Substitutions in a nanobody against a sigma factor

The target is a sigma factor from Alistipes megaguti, possibly just one domain of it.

Target sequence: MYCPPPGFEEIYAKYKSYFVRIAMSYVWDRMAAEDIVTDSFVVFWTNRHDLDQRNIPTYIYTVIVRKCRNWLRDRVQHQRAHDTLQQTELRILEDS

Starting nanobody, numbered sequentially along the chain: QVQLVESGGGLVQAGGSLTLSCVASGRTSSINIMGWFRQAPGKEREFVAAINLSGGSTNYADSVKGRFTISRDDAKNTVYLQMNSLKPEETAVYYCAATRIPLIPTEEDFYQYWGQGTQVTVSS

Predicted starting complex, target first:
């Protein structure tokens, strides 16, 4: 089981609710929003030694937006992959 | 790169009014929020007010609600803080701040760009 290091929990608790509100504005799914925020803090914590202290919230925001956009793209891509697989199967049969 | 320049600070009697201005220049299309913080001598810098440049929504510290009004002039990339009924405890350096995050934060850590500050002194 992963135990978060000291300092991680303090920063996470300070900013979590603010960033969940931002993620919710993109994904409209509370569980997804909370998971995205948690994953984004892990990304921040992993890279924290390379960051200027004044850029930390902006960095986390950027990661959150990227993950939200990826989550949305995956849901759209799931719908389009169903339609595209149908078209691709037709193309493969025609080429064979 | 965004530069912020405050103006309008000065000396005012208690109960008086003052208007602060903040002009943004540079890559201003990248910022979503402009606002004001203040720092009294010996105290931590605290949130005063901010405005979302997209929709015009505002947020105010409880201590200034009803007395301070934040507004904007998009054509001039300028934000104004109208301060009415000023109290001596509002003596501070007032800083303009900006962020590209699109939800008004009240913690200074969220603001990327800062002006040099303008002194406001409210005499008894």
């Amino acid at each position: 089981m992963y135990c978060p290091p000291p300092g991680f929990e303090e920063i996470y608790a300070k900013y979590k609710s603010y960033f969940v509100r931002i993620a919710m504005s993109y994904v409209w799914d509370r569980m997804a929003a909370e998971d995205i925020v948690t994953d984004s803090f892990v990304v921040f914590w992993t890279n924290r030694h390379d960051l200027d202290q004044r850029n930390i919230p902006t960095y986390i925001y950027t990661v959150i937006v990227r993950k939200c956009r990826n989550w949305l793209r995956d849901r759209v891509q799931h719908q389009r992959a169903h339609d595209t697989l149908q078209q691709t199967e037709l193309r493969i049969l025609e080429d064979s | 790169q965004v530069q912020l320049v405050e103006s309008g600070g000065g000396l005012v009697q208690a109960g008086g009014s003052l208007t602060l201005s903040c002009v943004a220049s540079g890559r201003t299309s990248s910022i979503n929020i402009m606002g004001w913080f203040r720092q009294a001598p010996g105290k931590e810098r605290e949130f005063v007010a901010a405005i979302n440049l997209s929709g015009g929504s505002t947020n105010y510290a409880d201590s200034v609600k009803g007395r301070f009004t934040i507004s904007r002039d998009d054509a001039k990339n300028t934000v104004y803080l109208q301060m009415n009924s000023l109290k001596p405890e509002e003596t501070a350096v007032y800083y303009c701040a900006a962020t590209r995050i699109p939800l008004i934060p009240t913690e200074e850590d969220f603001y990327q760009y800062w002006g040099q500050g303008t002194q406001v002194t409210v005499s008894s």

All structures and binding effects here are computed predictions that only experiments could confirm.

Q: The starting nanobody cannot be placed reliably on the target, so its residues have no known contacts. What do Ile101Thr and Tyr111Arg, both in its CDR3 loop, do?

A: Predicted binding is weaker, and the start remains the current lead. The variant's placement is just as uncertain, so no contact can explain the difference.

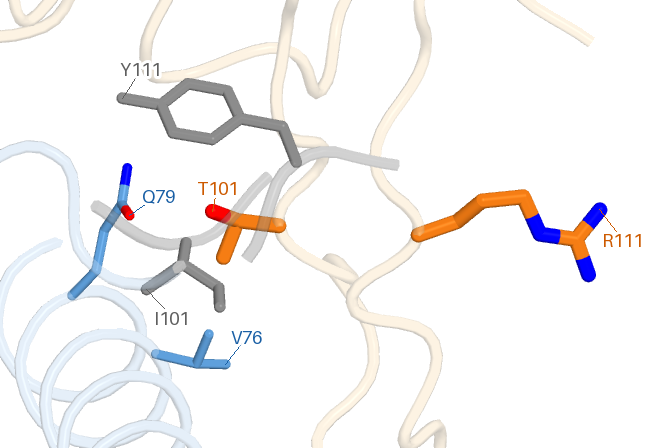
Ile101Thr and Tyr111Arg near target Val76 and Gln79, with the old binder overlaid on the new pose, old side chains in gray, new ones in orange and target residues in blue. The close-ups each come from a single predicted structure, whose polar contacts are dashed; only those that persist from model to model count as bonds in the text.

Q: Two CDR3 prolines also have no established contacts. What happens with Pro102Ile and Pro105Ser?

A: Predicted binding becomes much stronger, and this variant is now the current lead. The nanobody takes a defined position against target helices, with Ile102 resting on target Ile22 and Tyr61, and Ser105 on target Tyr18. Losing two rigid prolines may let the loop fit the surface, while isoleucine adds a nonpolar contact. The step cannot show which substitution matters more.

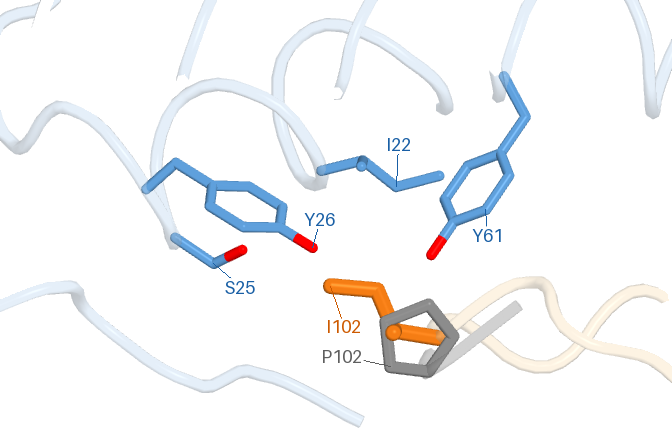
Pro102Ile with target Ile22, Ser25, Tyr26 and Tyr61.

Q: Binder Ile101 now lies against target Tyr18, Pro57 and Tyr61, while Ser57 in CDR2 has no lasting contact. How do Ser57Asp and Ile101Ser fare?

A: They make predicted binding much weaker, and the complex is no longer modelled with confidence. Small, polar serine is probably a poor filler for a space lined with rings, though the aspartate may contribute too.

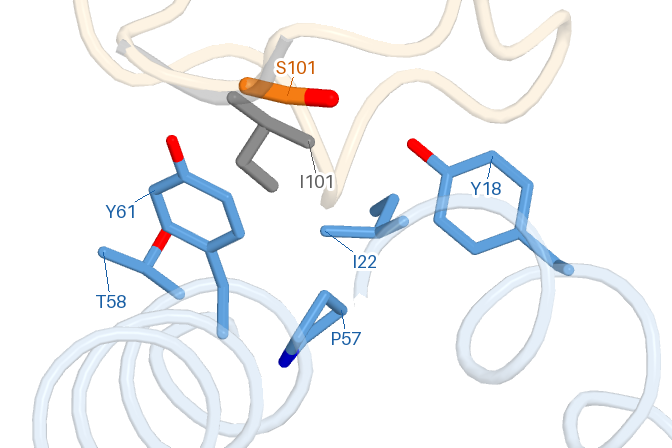
Ile101Ser overlaid on the earlier pose, with target Tyr18, Ile22, Pro57, Thr58 and Tyr61.

Q: The next step combines Ile101Phe, at that same site, with Asp109Glu, where the CDR3 aspartate only grazes target Arg54 and Pro57. What results?

A: Much weaker binding is predicted. Phe101 keeps the isoleucine's partners and adds target Thr58. Glu109 forms a salt bridge to target Lys14, hydrogen bonds to target Tyr15, and lies against Tyr15 and Pro57. However, binder Ile102 loses target Tyr61, and binder Glu107 loses its hold on Tyr15. The larger side chains seem to gain contacts at their neighbors' expense.

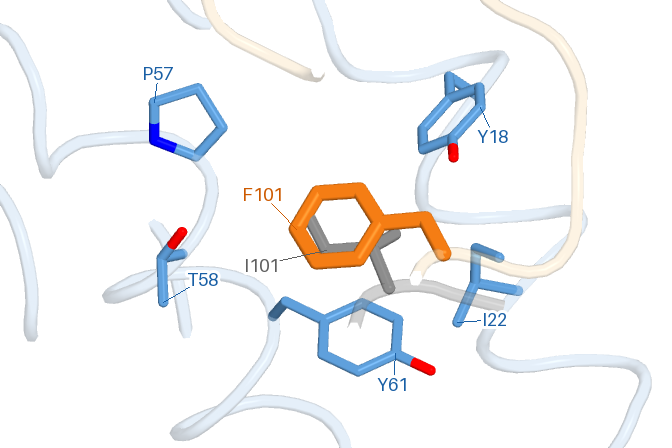
Ile101Phe with target Tyr18, Ile22, Pro57, Thr58 and Tyr61.

Q: What about Ile101Met, facing target Tyr18, Pro57 and Tyr61, together with Ile104Arg, at a CDR3 residue that just brushes target Tyr18?

A: Predicted binding is far weaker, with no dependable placement. Flexible methionine may not reproduce isoleucine's branched shape, or the long, charged arginine may disturb the loop. Either could be responsible.

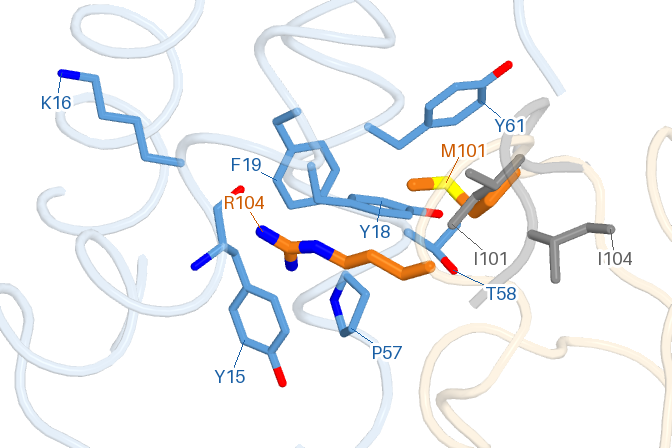
Ile101Met and Ile104Arg overlaid on the earlier pose, with target residues including Tyr18, Pro57 and Tyr61.

Q: Binder Glu107 in CDR3 forms a salt bridge with target Lys14 and both hydrogen bonds to and leans on target Tyr15. Asn52 in CDR2 has no regular partner. What follows from Asn52Ser and Glu107Gly?

A: The pair gives much weaker predicted binding and an uncertain complex. Glycine offers no side chain for those interactions and loosens the backbone, making it the likelier cause, although it is not tested alone.

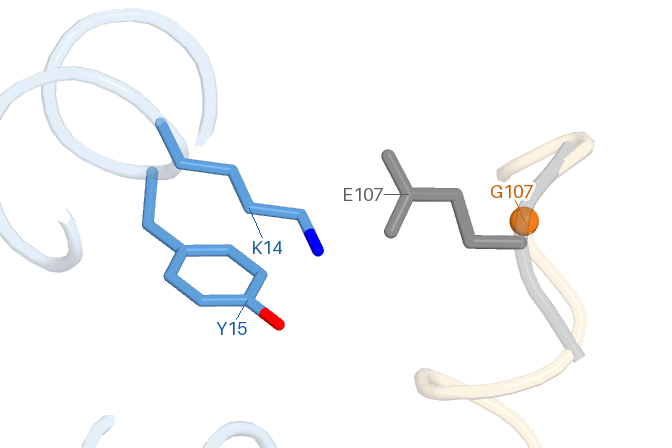
Glu107Gly with target Lys14 and Tyr15.

Q: Binder Ile102 sits against target Ile22 and Tyr61, and Glu107 against target Lys14 and Tyr15. How does the design respond to Ile102Gln and Glu107Trp?

A: Binding is predicted to be much weaker, and the nanobody's position becomes unclear. Glutamine brings a polar amide to a nonpolar patch, and tryptophan puts a bulky ring in place of a carboxylate. Both are plausible costs.

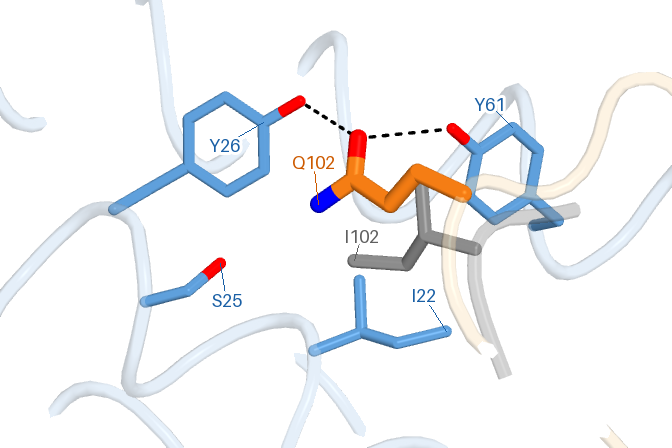
Ile102Gln with target Ile22, Ser25, Tyr26 and Tyr61.

Q: Binder Leu103 in CDR3 touches target Tyr18, Arg21 and Ile22, with a backbone hydrogen bond to Tyr18. What is the effect of Leu103Ile, along with Asn52Thr at the noncontacting CDR2 position?

A: Predicted binding is weaker, so the current lead stays. Ile103 retains the same partners and hydrogen bond, and Thr52 still has no consistent contact. The contacts do not explain the loss, though branching closer to the backbone might alter the fit at 103.

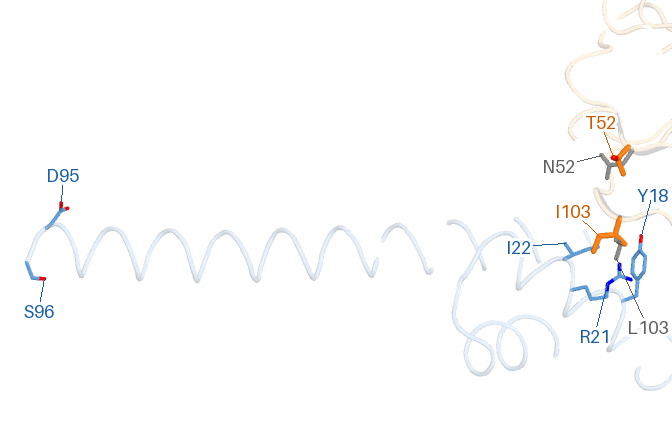
Leu103Ile and Asn52Thr with target Tyr18, Arg21, Ile22, Asp95 and Ser96.

Q: Binder Asp109 makes only glancing contact with target Arg54 and Pro57. What does Asp109Leu do by itself?

A: It makes predicted binding stronger and is carried forward in the current lead. Leu109 settles against both residues, and binder Ile101 gains target Thr58, although binder Glu107 loses its salt bridge to target Lys14. Leucine probably suits the proline ring and the hydrocarbon stretch of the arginine. An arginine nearby does not necessarily call for an acidic partner.

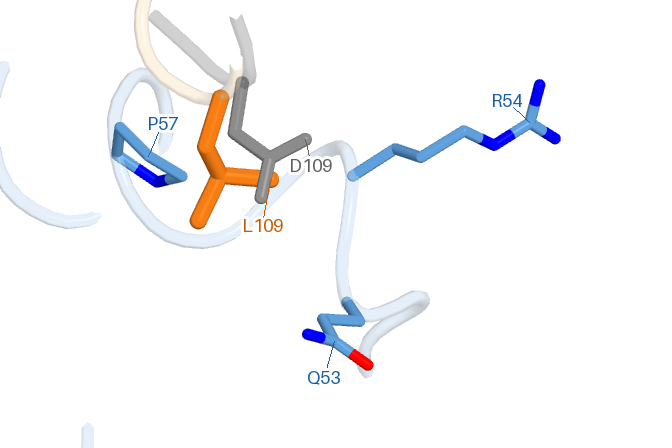
Asp109Leu with target Gln53, Arg54 and Pro57.

Q: Binder Glu107 still lies on target Tyr15 and hydrogen bonds to it, while Ile104 skims target Tyr18. What comes of Ile104Asn and Glu107Asp?

A: The prediction is for much weaker binding, without a trustworthy pose. Aspartate keeps the charge but is one carbon shorter, so it may fail to reach Tyr15. Asparagine also removes a nonpolar side chain that could support the loop, and the two effects cannot be separated.

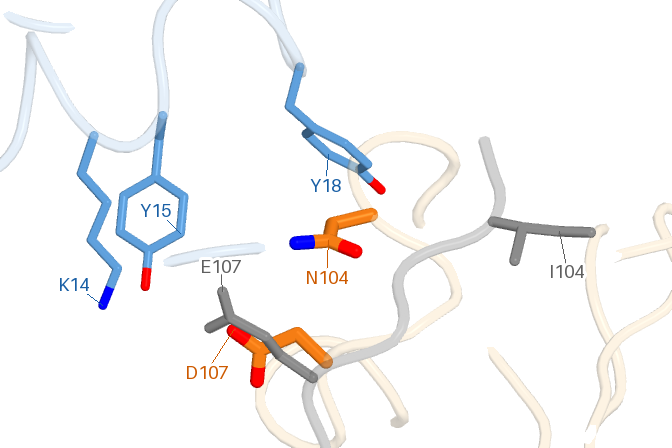
Ile104Asn and Glu107Asp overlaid on the earlier pose, with target Lys14, Tyr15 and Tyr18.

Q: Binder Arg100 in CDR3 lightly touches target Thr58, Tyr61 and Thr62, and Ile101 contacts target Tyr18, Pro57, Thr58 and Tyr61. How do Arg100Ile and Ile101Tyr turn out?

A: Predicted binding is much weaker. Ile100 rests on Thr58 and Tyr61, while Tyr101 keeps Tyr18 and Tyr61 but trades Pro57 and Thr58 for target Phe19 and Ile22. Binder Ile102 loses Tyr61 and Glu107 loses target Tyr15. The same losses accompanied Phe101, suggesting that a ring here pushes the loop out of position.

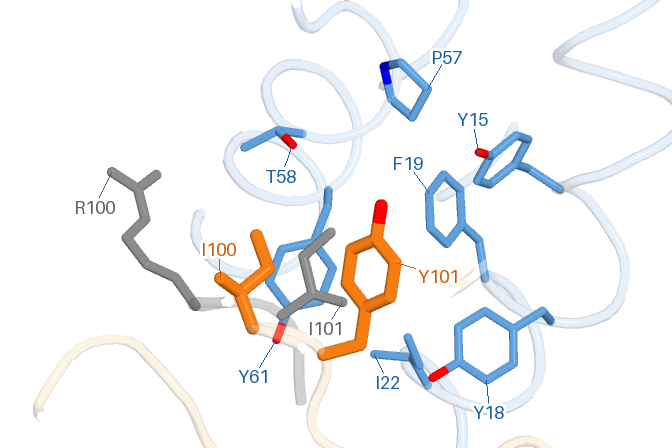
Arg100Ile and Ile101Tyr with target residues including Tyr18, Phe19, Ile22, Thr58 and Tyr61.

Q: With binder Ile101 among target Tyr18, Pro57, Thr58 and Tyr61, what does Ile101Val alone change?

A: Removing that one carbon leaves predicted binding far weaker. Val101 keeps only Tyr61, apparently too short to span the site. Together with the earlier variants, this suggests a need for isoleucine's particular size and shape.

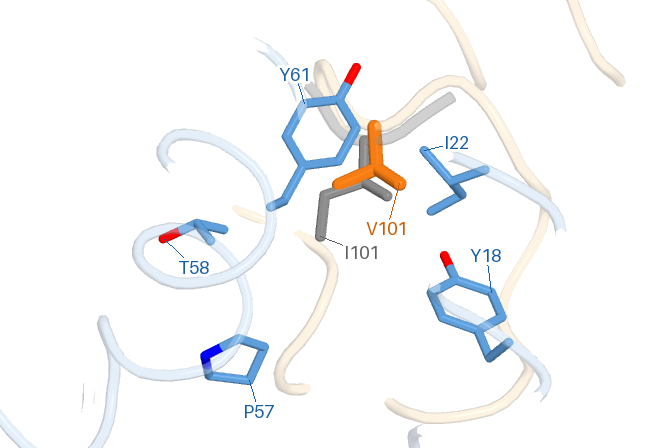
Ile101Val with target Tyr18, Ile22, Pro57, Thr58 and Tyr61.

Q: How does Leu103Met compare, where the binder's leucine meets target Tyr18, Arg21 and Ile22?

A: Weaker binding is predicted. Met103 preserves those partners and the backbone hydrogen bond to Tyr18, so the contacts give no clear reason. Leucine may simply fit more snugly than either methionine or isoleucine.

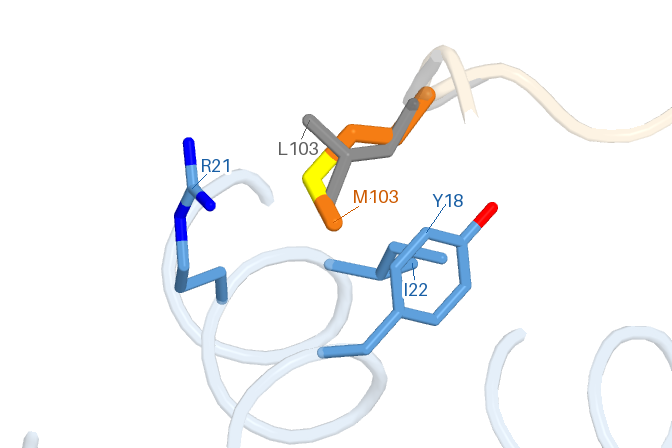
Leu103Met with target Tyr18, Arg21 and Ile22.

Q: Binder Ser105 lies against target Tyr18. What happens when Ser105Thr adds a methyl group?

A: Predicted binding turns much weaker. Thr105 still touches Tyr18, and no lost contact accounts for the drop. The branch may crowd the ring or strain the loop, which would fit the poorer showing of the original proline too.

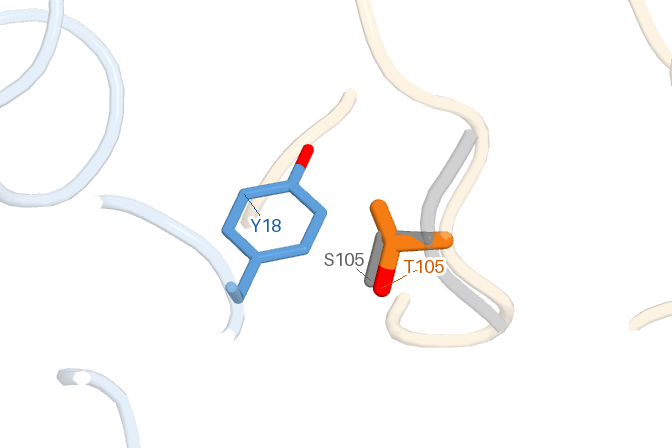
Ser105Thr with target Tyr18.

Q: Binder Leu109 covers target Arg54 and Pro57, and its CDR3 neighbor Phe110 nestles among target Tyr15, Tyr18, Phe19 and Pro57. What do Leu109Ser and Phe110Tyr bring?

A: They bring much weaker predicted binding and no reliable arrangement of the two proteins. Serine gives up leucine's nonpolar surface, while tyrosine may push a hydroxyl into a tight aromatic pocket. Either or both may be at fault.

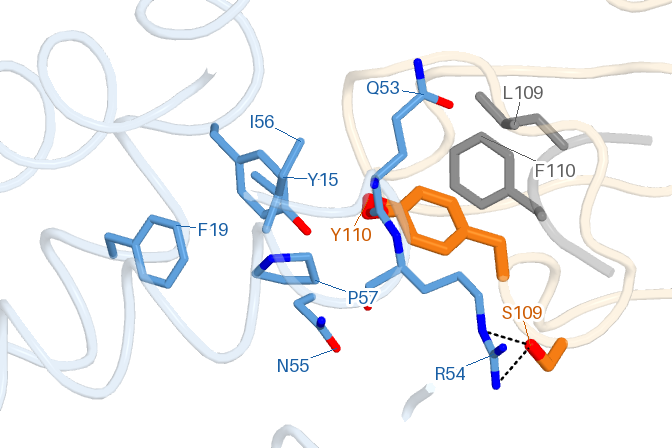
Leu109Ser and Phe110Tyr with target residues including Tyr15, Phe19, Arg54 and Pro57.

Q: Binder Asn32 in CDR1 grazes target Tyr61, and Arg100 brushes target Thr58, Tyr61 and Thr62. What is the result of Asn32Pro and Arg100Val?

A: Predicted binding is stronger, and both substitutions join the current lead. Pro32 has no persistent target contact, and Val100 only skims Thr58 and Tyr61, so new contacts do not explain the gain. Proline might stiffen CDR1, or compact valine might steady the base of CDR3, but neither is tested separately.

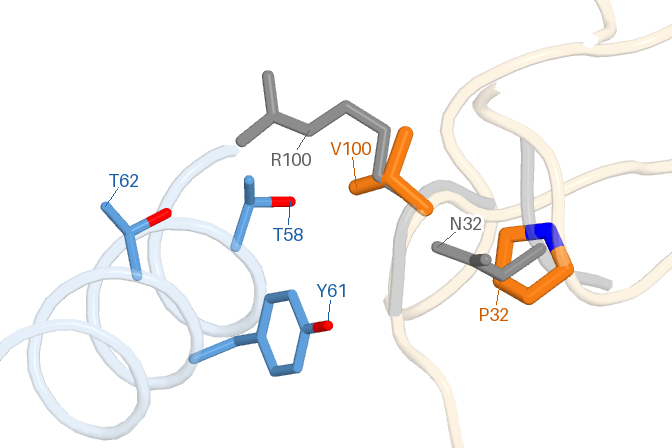
Asn32Pro and Arg100Val with target Thr58, Tyr61 and Thr62.

Q: Binder Gly55 in CDR2 makes no sustained contact with the target. What does Gly55Ser do?

A: Predicted binding is essentially unchanged, and the current lead keeps its glycine. Ser55 also stays clear of the target, which probably explains the lack of effect.

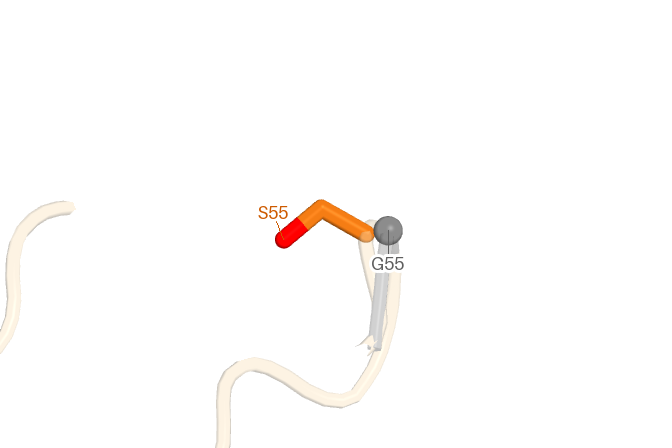
Gly55Ser, with no target residue close enough to be drawn.

Q: Binder Phe110 is surrounded by target Tyr15, Tyr18, Phe19 and Pro57. How does the larger ring system of Phe110Trp fare?

A: Binding is expected to be much weaker, and the nanobody can no longer be placed with confidence. Tryptophan is probably too bulky for the pocket.

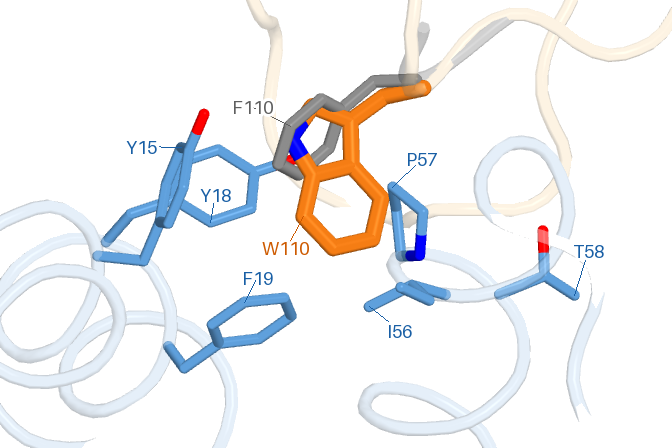
Phe110Trp overlaid on the earlier pose, with target residues including Tyr15, Tyr18, Phe19 and Pro57.

Q: And what about Phe110Leu, a smaller side chain among the same target residues?

A: This also gives much weaker predicted binding. Leu110 keeps Tyr18 and Pro57 but loses Tyr15 and Phe19. Binder Glu107 lets go of target Tyr15, and Leu109 of target Arg54. Phenylalanine's flat ring seems both to fill the pocket and to hold its neighbors in place.

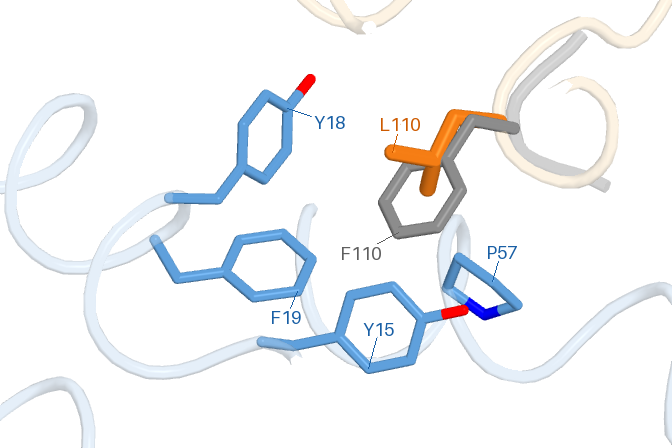
Phe110Leu with target Tyr15, Tyr18, Phe19 and Pro57.

The best design overall carries Asn32Pro, Arg100Val, Pro102Ile, Pro105Ser and Asp109Leu. Its interface is modelled with confidence, and its predicted binding is much stronger than that of the start.

Final sequence: QVQLVESGGGLVQAGGSLTLSCVASGRTSSIPIMGWFRQAPGKEREFVAAINLSGGSTNYADSVKGRFTISRDDAKNTVYLQMNSLKPEETAVYYCAATVIILISTEELFYQYWGQGTQVTVSS

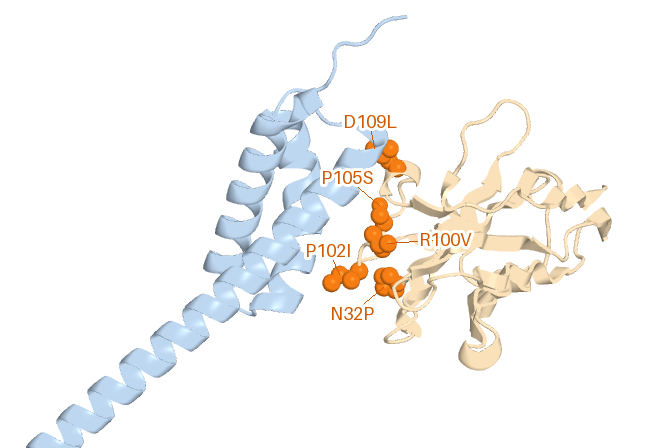
The whole final complex, with the target in pale blue, the binder in pale orange and side chains that differ from the start as orange spheres.

For this target, the predictions favor a CDR3 that lays closely fitted, mostly nonpolar side chains across a helical surface rich in tyrosines. Binder position 101 does best as isoleucine, spanning target Tyr18, Pro57, Thr58 and Tyr61, and position 110 as phenylalanine, among target Tyr15, Tyr18, Phe19 and Pro57. Around these, the favored binder residues are Ile102 against target Ile22 and Tyr61, Leu103 against target Tyr18, Arg21 and Ile22, and Leu109 against target Arg54 and Pro57.

The favored polar residues are a small serine at binder position 105, beside target Tyr18, and a glutamate at 107, hydrogen bonded to target Tyr15. The case for the glutamate rests only on paired substitutions, and a salt bridge to target Lys14 appears dispensable. Binder Pro32 and Val100 help as a pair while making little contact.

The predictions argue against keeping both prolines at 102 and 105, going larger or smaller at 101 or 110, and even the modest swaps tried at 103 and 105. They also warn against gaining a new contact at the cost of those the rest of the loop already makes.